The starting design, an 88-residue minibinder, sat with its fifth strand paired against a strand of the target, a DUF6129 domain-containing protein from Pseudomonadota.

Target sequence: MIAPELIETVCQALAGGNARRPGIDRELREAFPGIAFSLCDDNDIPSRHKPLTTGEGFALYGIGSNGHCATLTSDPESASGLAIALTDDDDED

Starting design: SNYRVTVTEDGDTVTATLTPVGPDGDKVVAIAEATKNDDGTTTLKATFLDEDGDTFTLTATVDKTLDDYRAKFIALQNEGLKRAKLFQ

Modelled complex:
């Protein structure tokens, strides 16, 4: 279960093009211990998966588990991690 | 359902491949690659098969070493996936 307040705080940290900053997943993992953070390309995510939220340059997906493997979820109660899916923008200007 | 983990290694990369035990054993359901970076960190890259037969790929840069992940992957190969998580 990931609190909505945490999701909002993560969105603030990713604002302004920060989602593409090298090591952003490590920085977030240090800031929010116990939450798994991963990166992915939004273009590679099947379109039927819905994000938890979106921002400028990124979408956040919940990471859950089916007991053995990672799954994507749009339900924060089912999530134990966040995938930062980078979207196709040339520049943030 | 139980899963078999097969570990391979090539240079700076250790790979764990997850296949089901039984009739679908040729179907790879997950692949995890751990690659050593120059700064001693490890890049994890995992591709998963979702319930509808599509795939998605997640990456992370972590402070644990490649040797730590090699040991984890070999333990998964020896004991199966009942107790362990592939992308952690």
């Amino acid at each position: 279960m990931i609190a909505p307040e945490l999701i909002e705080t993560v969105c603030q940290a990713l604002a302004g093009g920060n989602a593409r900053r090298p090591g952003i997943d490590r920085e977030l993992r240090e800031a929010f211990p116990g939450i798994a953070f991963s990166l992915c390309d939004d273009n590679d995510i099947p379109s039927r998966h819905k994000p938890l939220t979106t921002g400028e340059g990124f979408a956040l997906y919940g990471i859950g588990s089916n007991g053995h493997c990672a799954t994507l979820t749009s339900d924060p109660e089912s999530a134990s991690g966040l995938a930062i899916a980078l979207t196709d923008d040339d520049d943030e200007d | 359902s139980n899963y078999r983990v097969t570990v391979t290694e090539d240079g700076d990369t250790v790979t764990a491949t997850l296949t089901p035990v039984g009739p679908d054993g040729d179907k790879v359901v997950a692949i995890a690659e751990a690659t050593k970076n120059d700064d001693g960190t490890t890049t994890l890259k995992a591709t998963f098969l979702d319930e509808d037969g599509d795939t998605f790929t997640l990456t992370a840069t972590v402070d644990k070493t490649l040797d730590d992940y090699r040991a984890k992957f070999i333990a998964l190969q020896n004991e199966g996936l009942k107790r362990a998580k592939l992308f952690q």

All structures and binding changes were computed predictions, and none was checked by measurement.

Binder Thr59 made the backbone pairing with target Leu39. Nearby, the binder's Phe48, Phe56 and Leu58 covered a surface that included target Cys40 and Cys69 through Leu72, while its Asp50, Asp52 and Asp54 formed salt bridges with target Arg48. Each mutation was made on the current lead, initially this design, and judged against it.

The first design put glutamine in place of binder Leu86, a second-helix residue with no steady target contact. One would expect this variant to bind far more weakly than the current lead. It could not be placed reliably on the target, and the contacts offered no explanation, although leucine may have supported the binder's own fold.

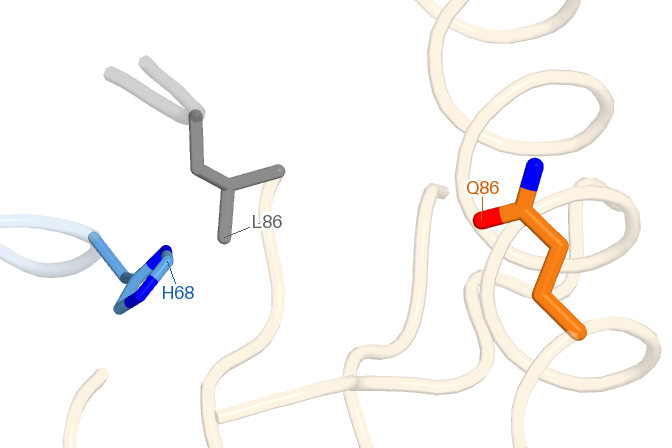
Glutamine (orange) in place of Leu86 (gray), overlaid on the earlier pose, with target His68 (blue). The close-ups each come from a single predicted structure, whose polar contacts are dashed; a bond that most other predictions lack is treated as absent in the text.

Isoleucine in place of Val29 changed a third-strand binder residue that also lacked a consistent target partner. Predicted binding was impaired. No dependable pose emerged, and the cost of the extra methylene group remained unexplained.

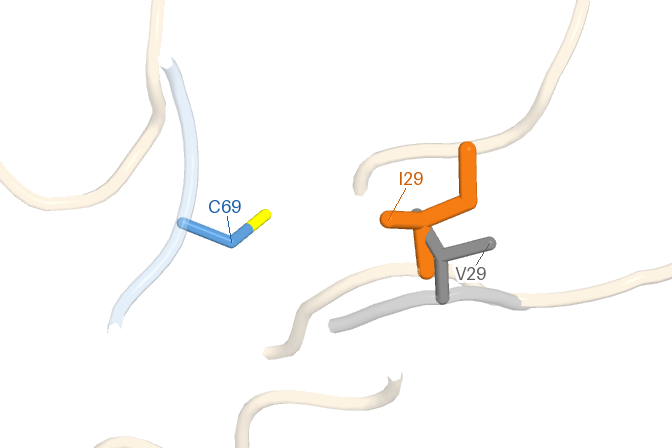
Isoleucine in place of Val29, overlaid on the earlier pose, with target Cys69.

Asparagine in place of Lys82 altered a binder loop residue that only grazed target His68. This design outperformed the current lead in predicted binding and replaced it. Asparagine grazed His68 too, so the contacts did not explain the gain; it may have suited the loop's shape better.

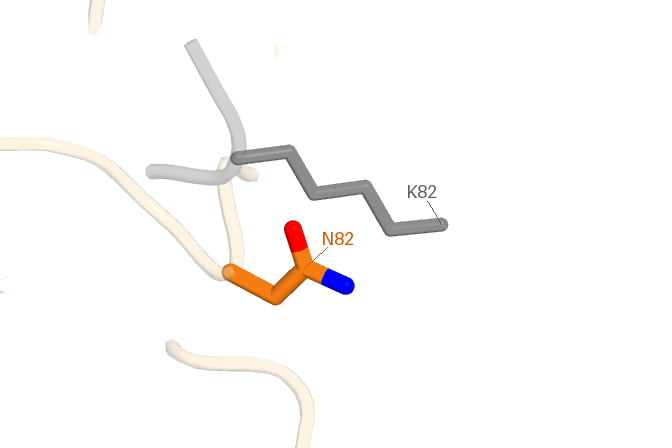
Asparagine in place of Lys82, with the old binder overlaid on the new pose and no target residue close enough to draw.

Glutamine in place of Asn82 lengthened that same side chain, still only brushing target His68, by one carbon. The computed result: binding down against the current lead. A backbone hydrogen bond with His68 appeared, so the contacts again gave no reason. Perhaps the loop preferred short asparagine to either longer residue.

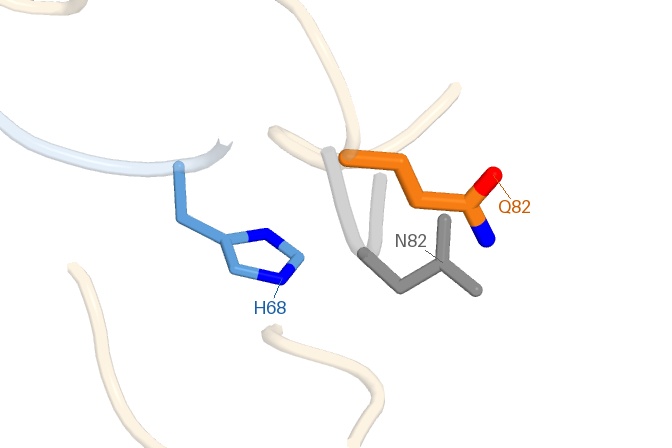
Glutamine in place of Asn82, with target His68.

Leucine in place of Phe48 removed a ring on the binder's fourth strand that rested on target Cys69 and Ala70. The model suggested that this hindered recognition. Leucine reached only Ala70, and binder Phe56 lost contact with target Thr71, implying that the larger ring both filled this patch and positioned its neighbor.

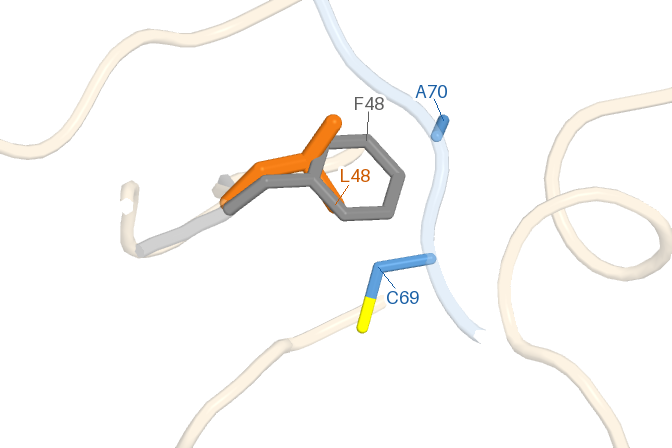
Leucine in place of Phe48, with target Cys69 and Ala70.

Isoleucine in place of Ala60 enlarged a fifth-strand binder residue that lightly touched target Asp25, Arg29, Phe37 and Ser38. This design would be expected to bind far more weakly than the current lead. Its pose was uncertain, possibly because a branched side chain had too little room beside the paired strands.

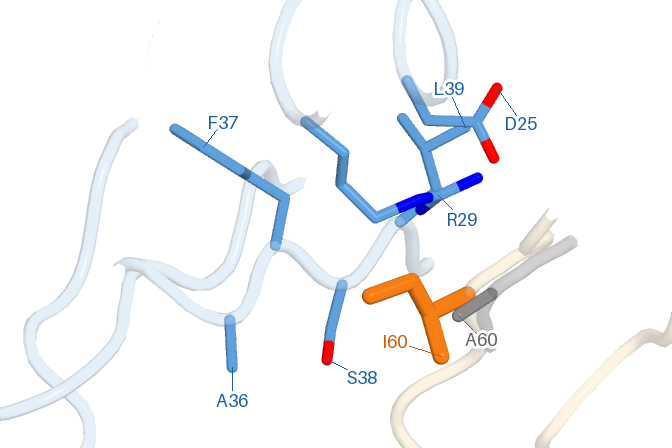
Isoleucine in place of Ala60, with target Asp25, Arg29 and Ala36 through Leu39.

Lysine in place of binder Phe48 exchanged the ring on target Cys69 and Ala70 for a flexible, charged chain. Modelled binding was severely impaired. No reliable pose was found, probably because this nonpolar patch offered little to compensate for burying a charge.

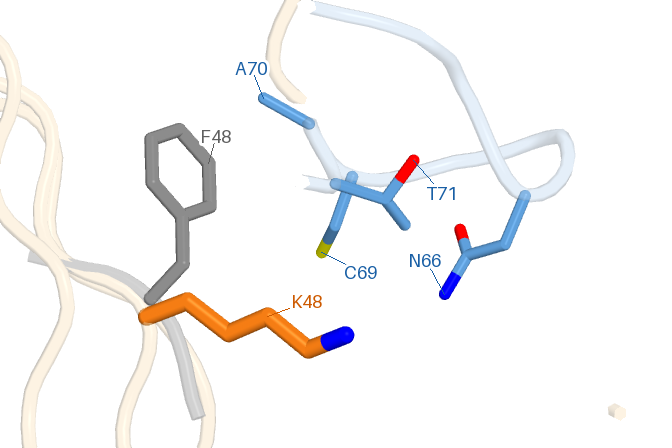
Lysine in place of Phe48, overlaid on the earlier pose, with target Asn66 and Cys69 through Thr71.

Arginine in place of binder Phe48 presented a flat, charged group to the same two target residues. This design fell far short of the current lead in predicted binding. It had no settled pose, suggesting that flatness could not substitute for a hydrophobic ring.

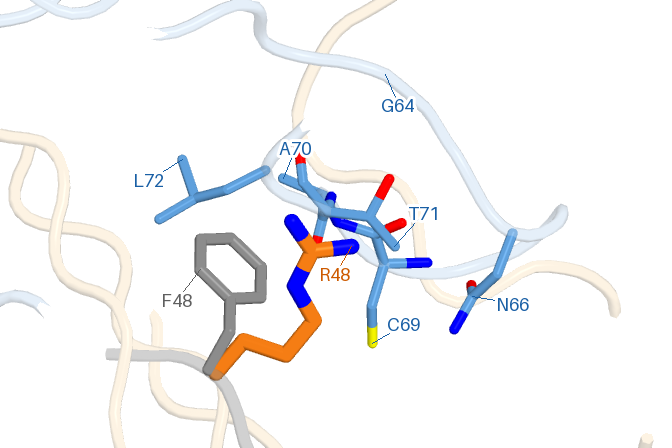
Arginine in place of Phe48, overlaid on the earlier pose, with target residues including Cys69 through Leu72.

Leucine in place of Asp54, on the binder's fifth strand, replaced an acid that lay against target Pro46 and Arg48 and formed a salt bridge with the latter. The prediction: binding up, making this the current lead. Leucine kept the Pro46 contact, while binder Glu51 took over from binder Asp50 in pairing with Arg48. A nonpolar side chain likely suited the proline ring, with neighboring acids still available for the arginine.

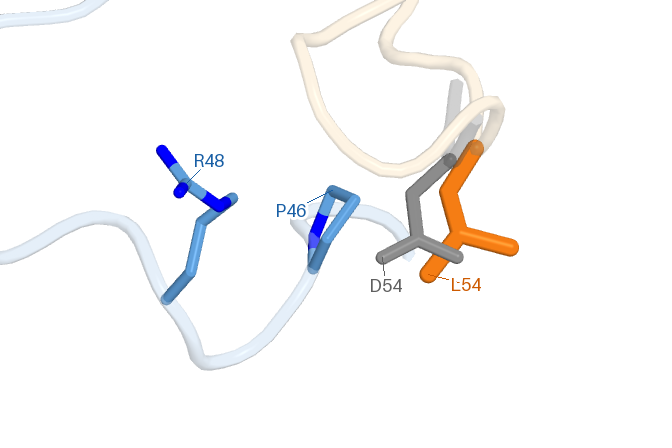
Leucine in place of Asp54, with target Pro46 and Arg48.

Lysine in place of binder Leu54 changed that contact with target Pro46 again. The model indicated that recognition was greatly hindered. The variant could not be positioned with confidence; its positive charge may have been repelled by nearby target Arg48.

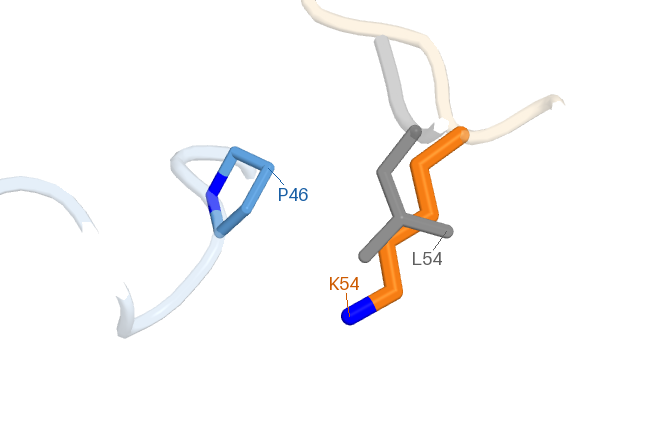
Lysine in place of Leu54, overlaid on the earlier pose, with target Pro46.

Arginine in place of Phe56 replaced the binder's fifth-strand ring lying on target Thr71 and Leu72. One would expect far weaker binding than with the current lead. No trustworthy pose remained, plausibly because hydrophobic packing had been traded for a positive charge near target Arg48.

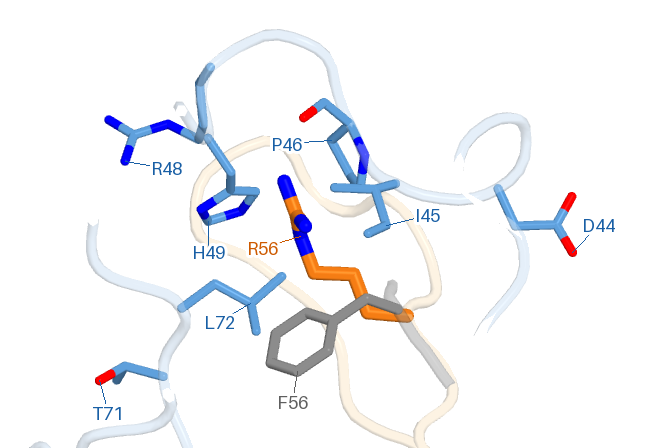
Arginine in place of Phe56, overlaid on the earlier pose, with target residues including Arg48, Thr71 and Leu72.

Tryptophan in place of Arg83 changed a residue in the binder's second helix that just skimmed target Gly67. Predicted binding was greatly improved, and this design became the current lead. Trp83 lay against target His68, and their backbones shared a hydrogen bond. Binder Asn82 gained a hydrogen bond to target Ser65, and binder Ala84 and Glu51 settled against target Ala70 and Arg48, respectively, although binder Leu58 left target Ser38. The broad indole ring probably helped seat the helix against the target's loop.

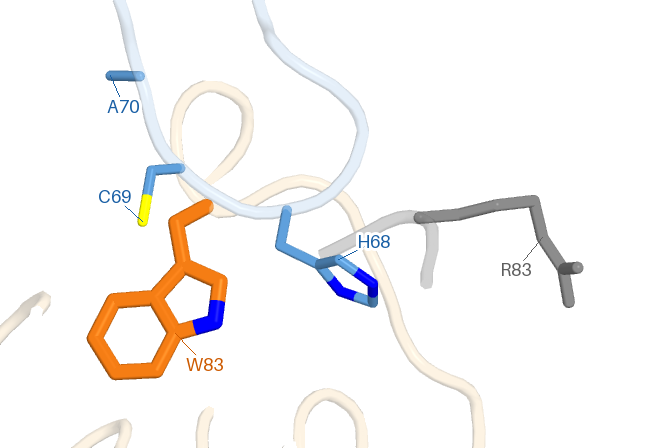
Tryptophan in place of Arg83, with the old binder overlaid on the new pose, beside target His68, Cys69 and Ala70.

Lysine in place of binder Ala60 put a long chain where alanine now brushed target Asp25, Arg29 and Phe37. This design badly underperformed the current lead in computed binding. Lysine pressed against Arg29, while binder Thr59 lost a hydrogen bond to target Leu39, and binder Leu58 and Glu51 lost packing with target Cys40 and Arg48, respectively. As with isoleucine, bulk seemed to disturb the close approach of the strands.

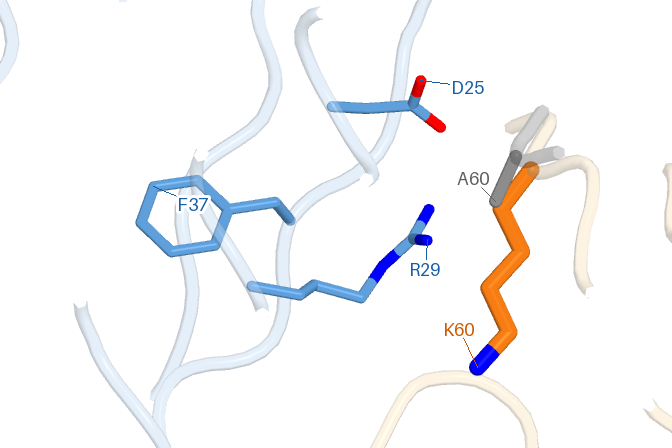
Lysine in place of Ala60, with target Asp25, Arg29 and Phe37.

Lysine in place of binder Phe48 came up again, now alongside the binder's Leu54 and Trp83, with the original ring still covering target Cys69 and Ala70. The modelled outcome: binding sharply down against the current lead. The pose was again unresolved, so contacts gained elsewhere had apparently not made the ring dispensable.

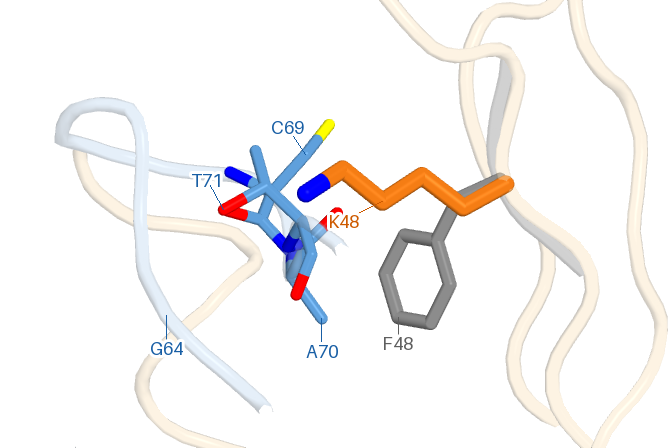
Lysine in place of Phe48, overlaid on the earlier pose, with target Gly64 and Cys69 through Thr71.

Lysine in place of Asp63 reversed a binder loop charge that paired with target Arg26 but sat near the like-charged target Glu30. The model suggested essentially no effect on recognition, and the mutation was not kept. Lysine leaned on Arg26, and binder Thr61 lost its backbone hydrogen bond with target Arg29. Relief from repulsion may have offset the lost bonds.

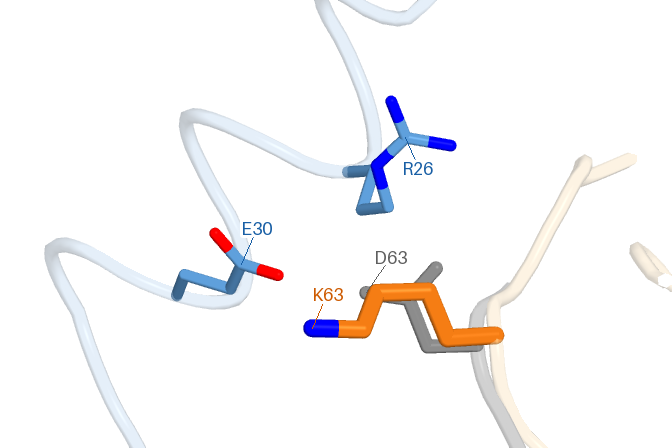
Lysine in place of Asp63, with target Arg26 and Glu30.

Isoleucine in place of binder Phe56 swapped the ring on target Thr71 and Leu72 for a branched hydrocarbon. One would expect this design to bind more weakly than the current lead. Isoleucine touched target Pro46, His49 and Leu72, but not Thr71. Binder Trp83 shifted from target His68 to Cys69, and binder Asn82 lost its bond to target Ser65, suggesting that phenylalanine helped align the wider interface.

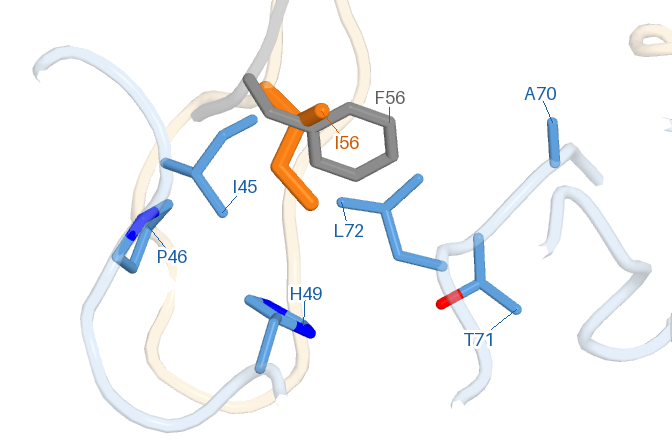
Isoleucine in place of Phe56, with target residues including Pro46, His49, Thr71 and Leu72.

The best design overall carried asparagine in place of Lys82, leucine in place of Asp54 and tryptophan in place of Arg83. It was predicted to bind far better than the start, and its interface was modelled with confidence.

Final design: SNYRVTVTEDGDTVTATLTPVGPDGDKVVAIAEATKNDDGTTTLKATFLDEDGLTFTLTATVDKTLDDYRAKFIALQNEGLNWAKLFQ

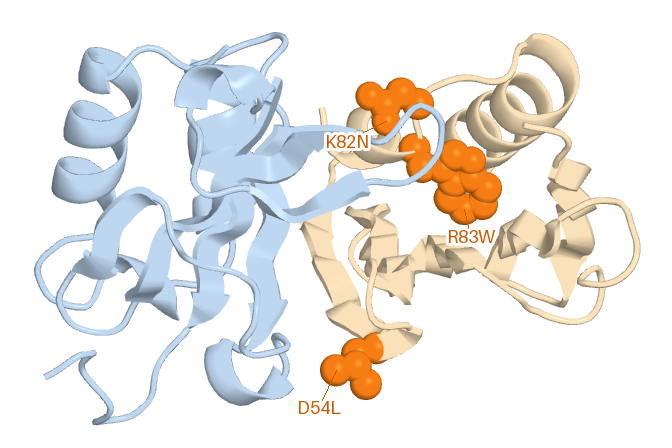
The whole final complex, with the target pale blue, the binder pale orange and the side chains that differ from the start as orange spheres.

Taken together, the predictions favored a binder strand paired through Thr59 with target Leu39, with a small residue at binder position 60. They favored phenylalanine at binder positions 48 and 56 over target Cys69 through Leu72, tryptophan at 83 against target His68, and short, polar asparagine at 82. Binder position 54 did best with nonpolar leucine against target Pro46, while binder acids at 51 and 52 served target Arg48; position 63 tolerated either charge. On the binder, the predictions argued against bulk at 60, positive charge at 48, 54 or 56, and smaller aliphatic replacements for either phenylalanine, and against treating Val29 or Leu86 as free to change merely because they lacked steady target contacts.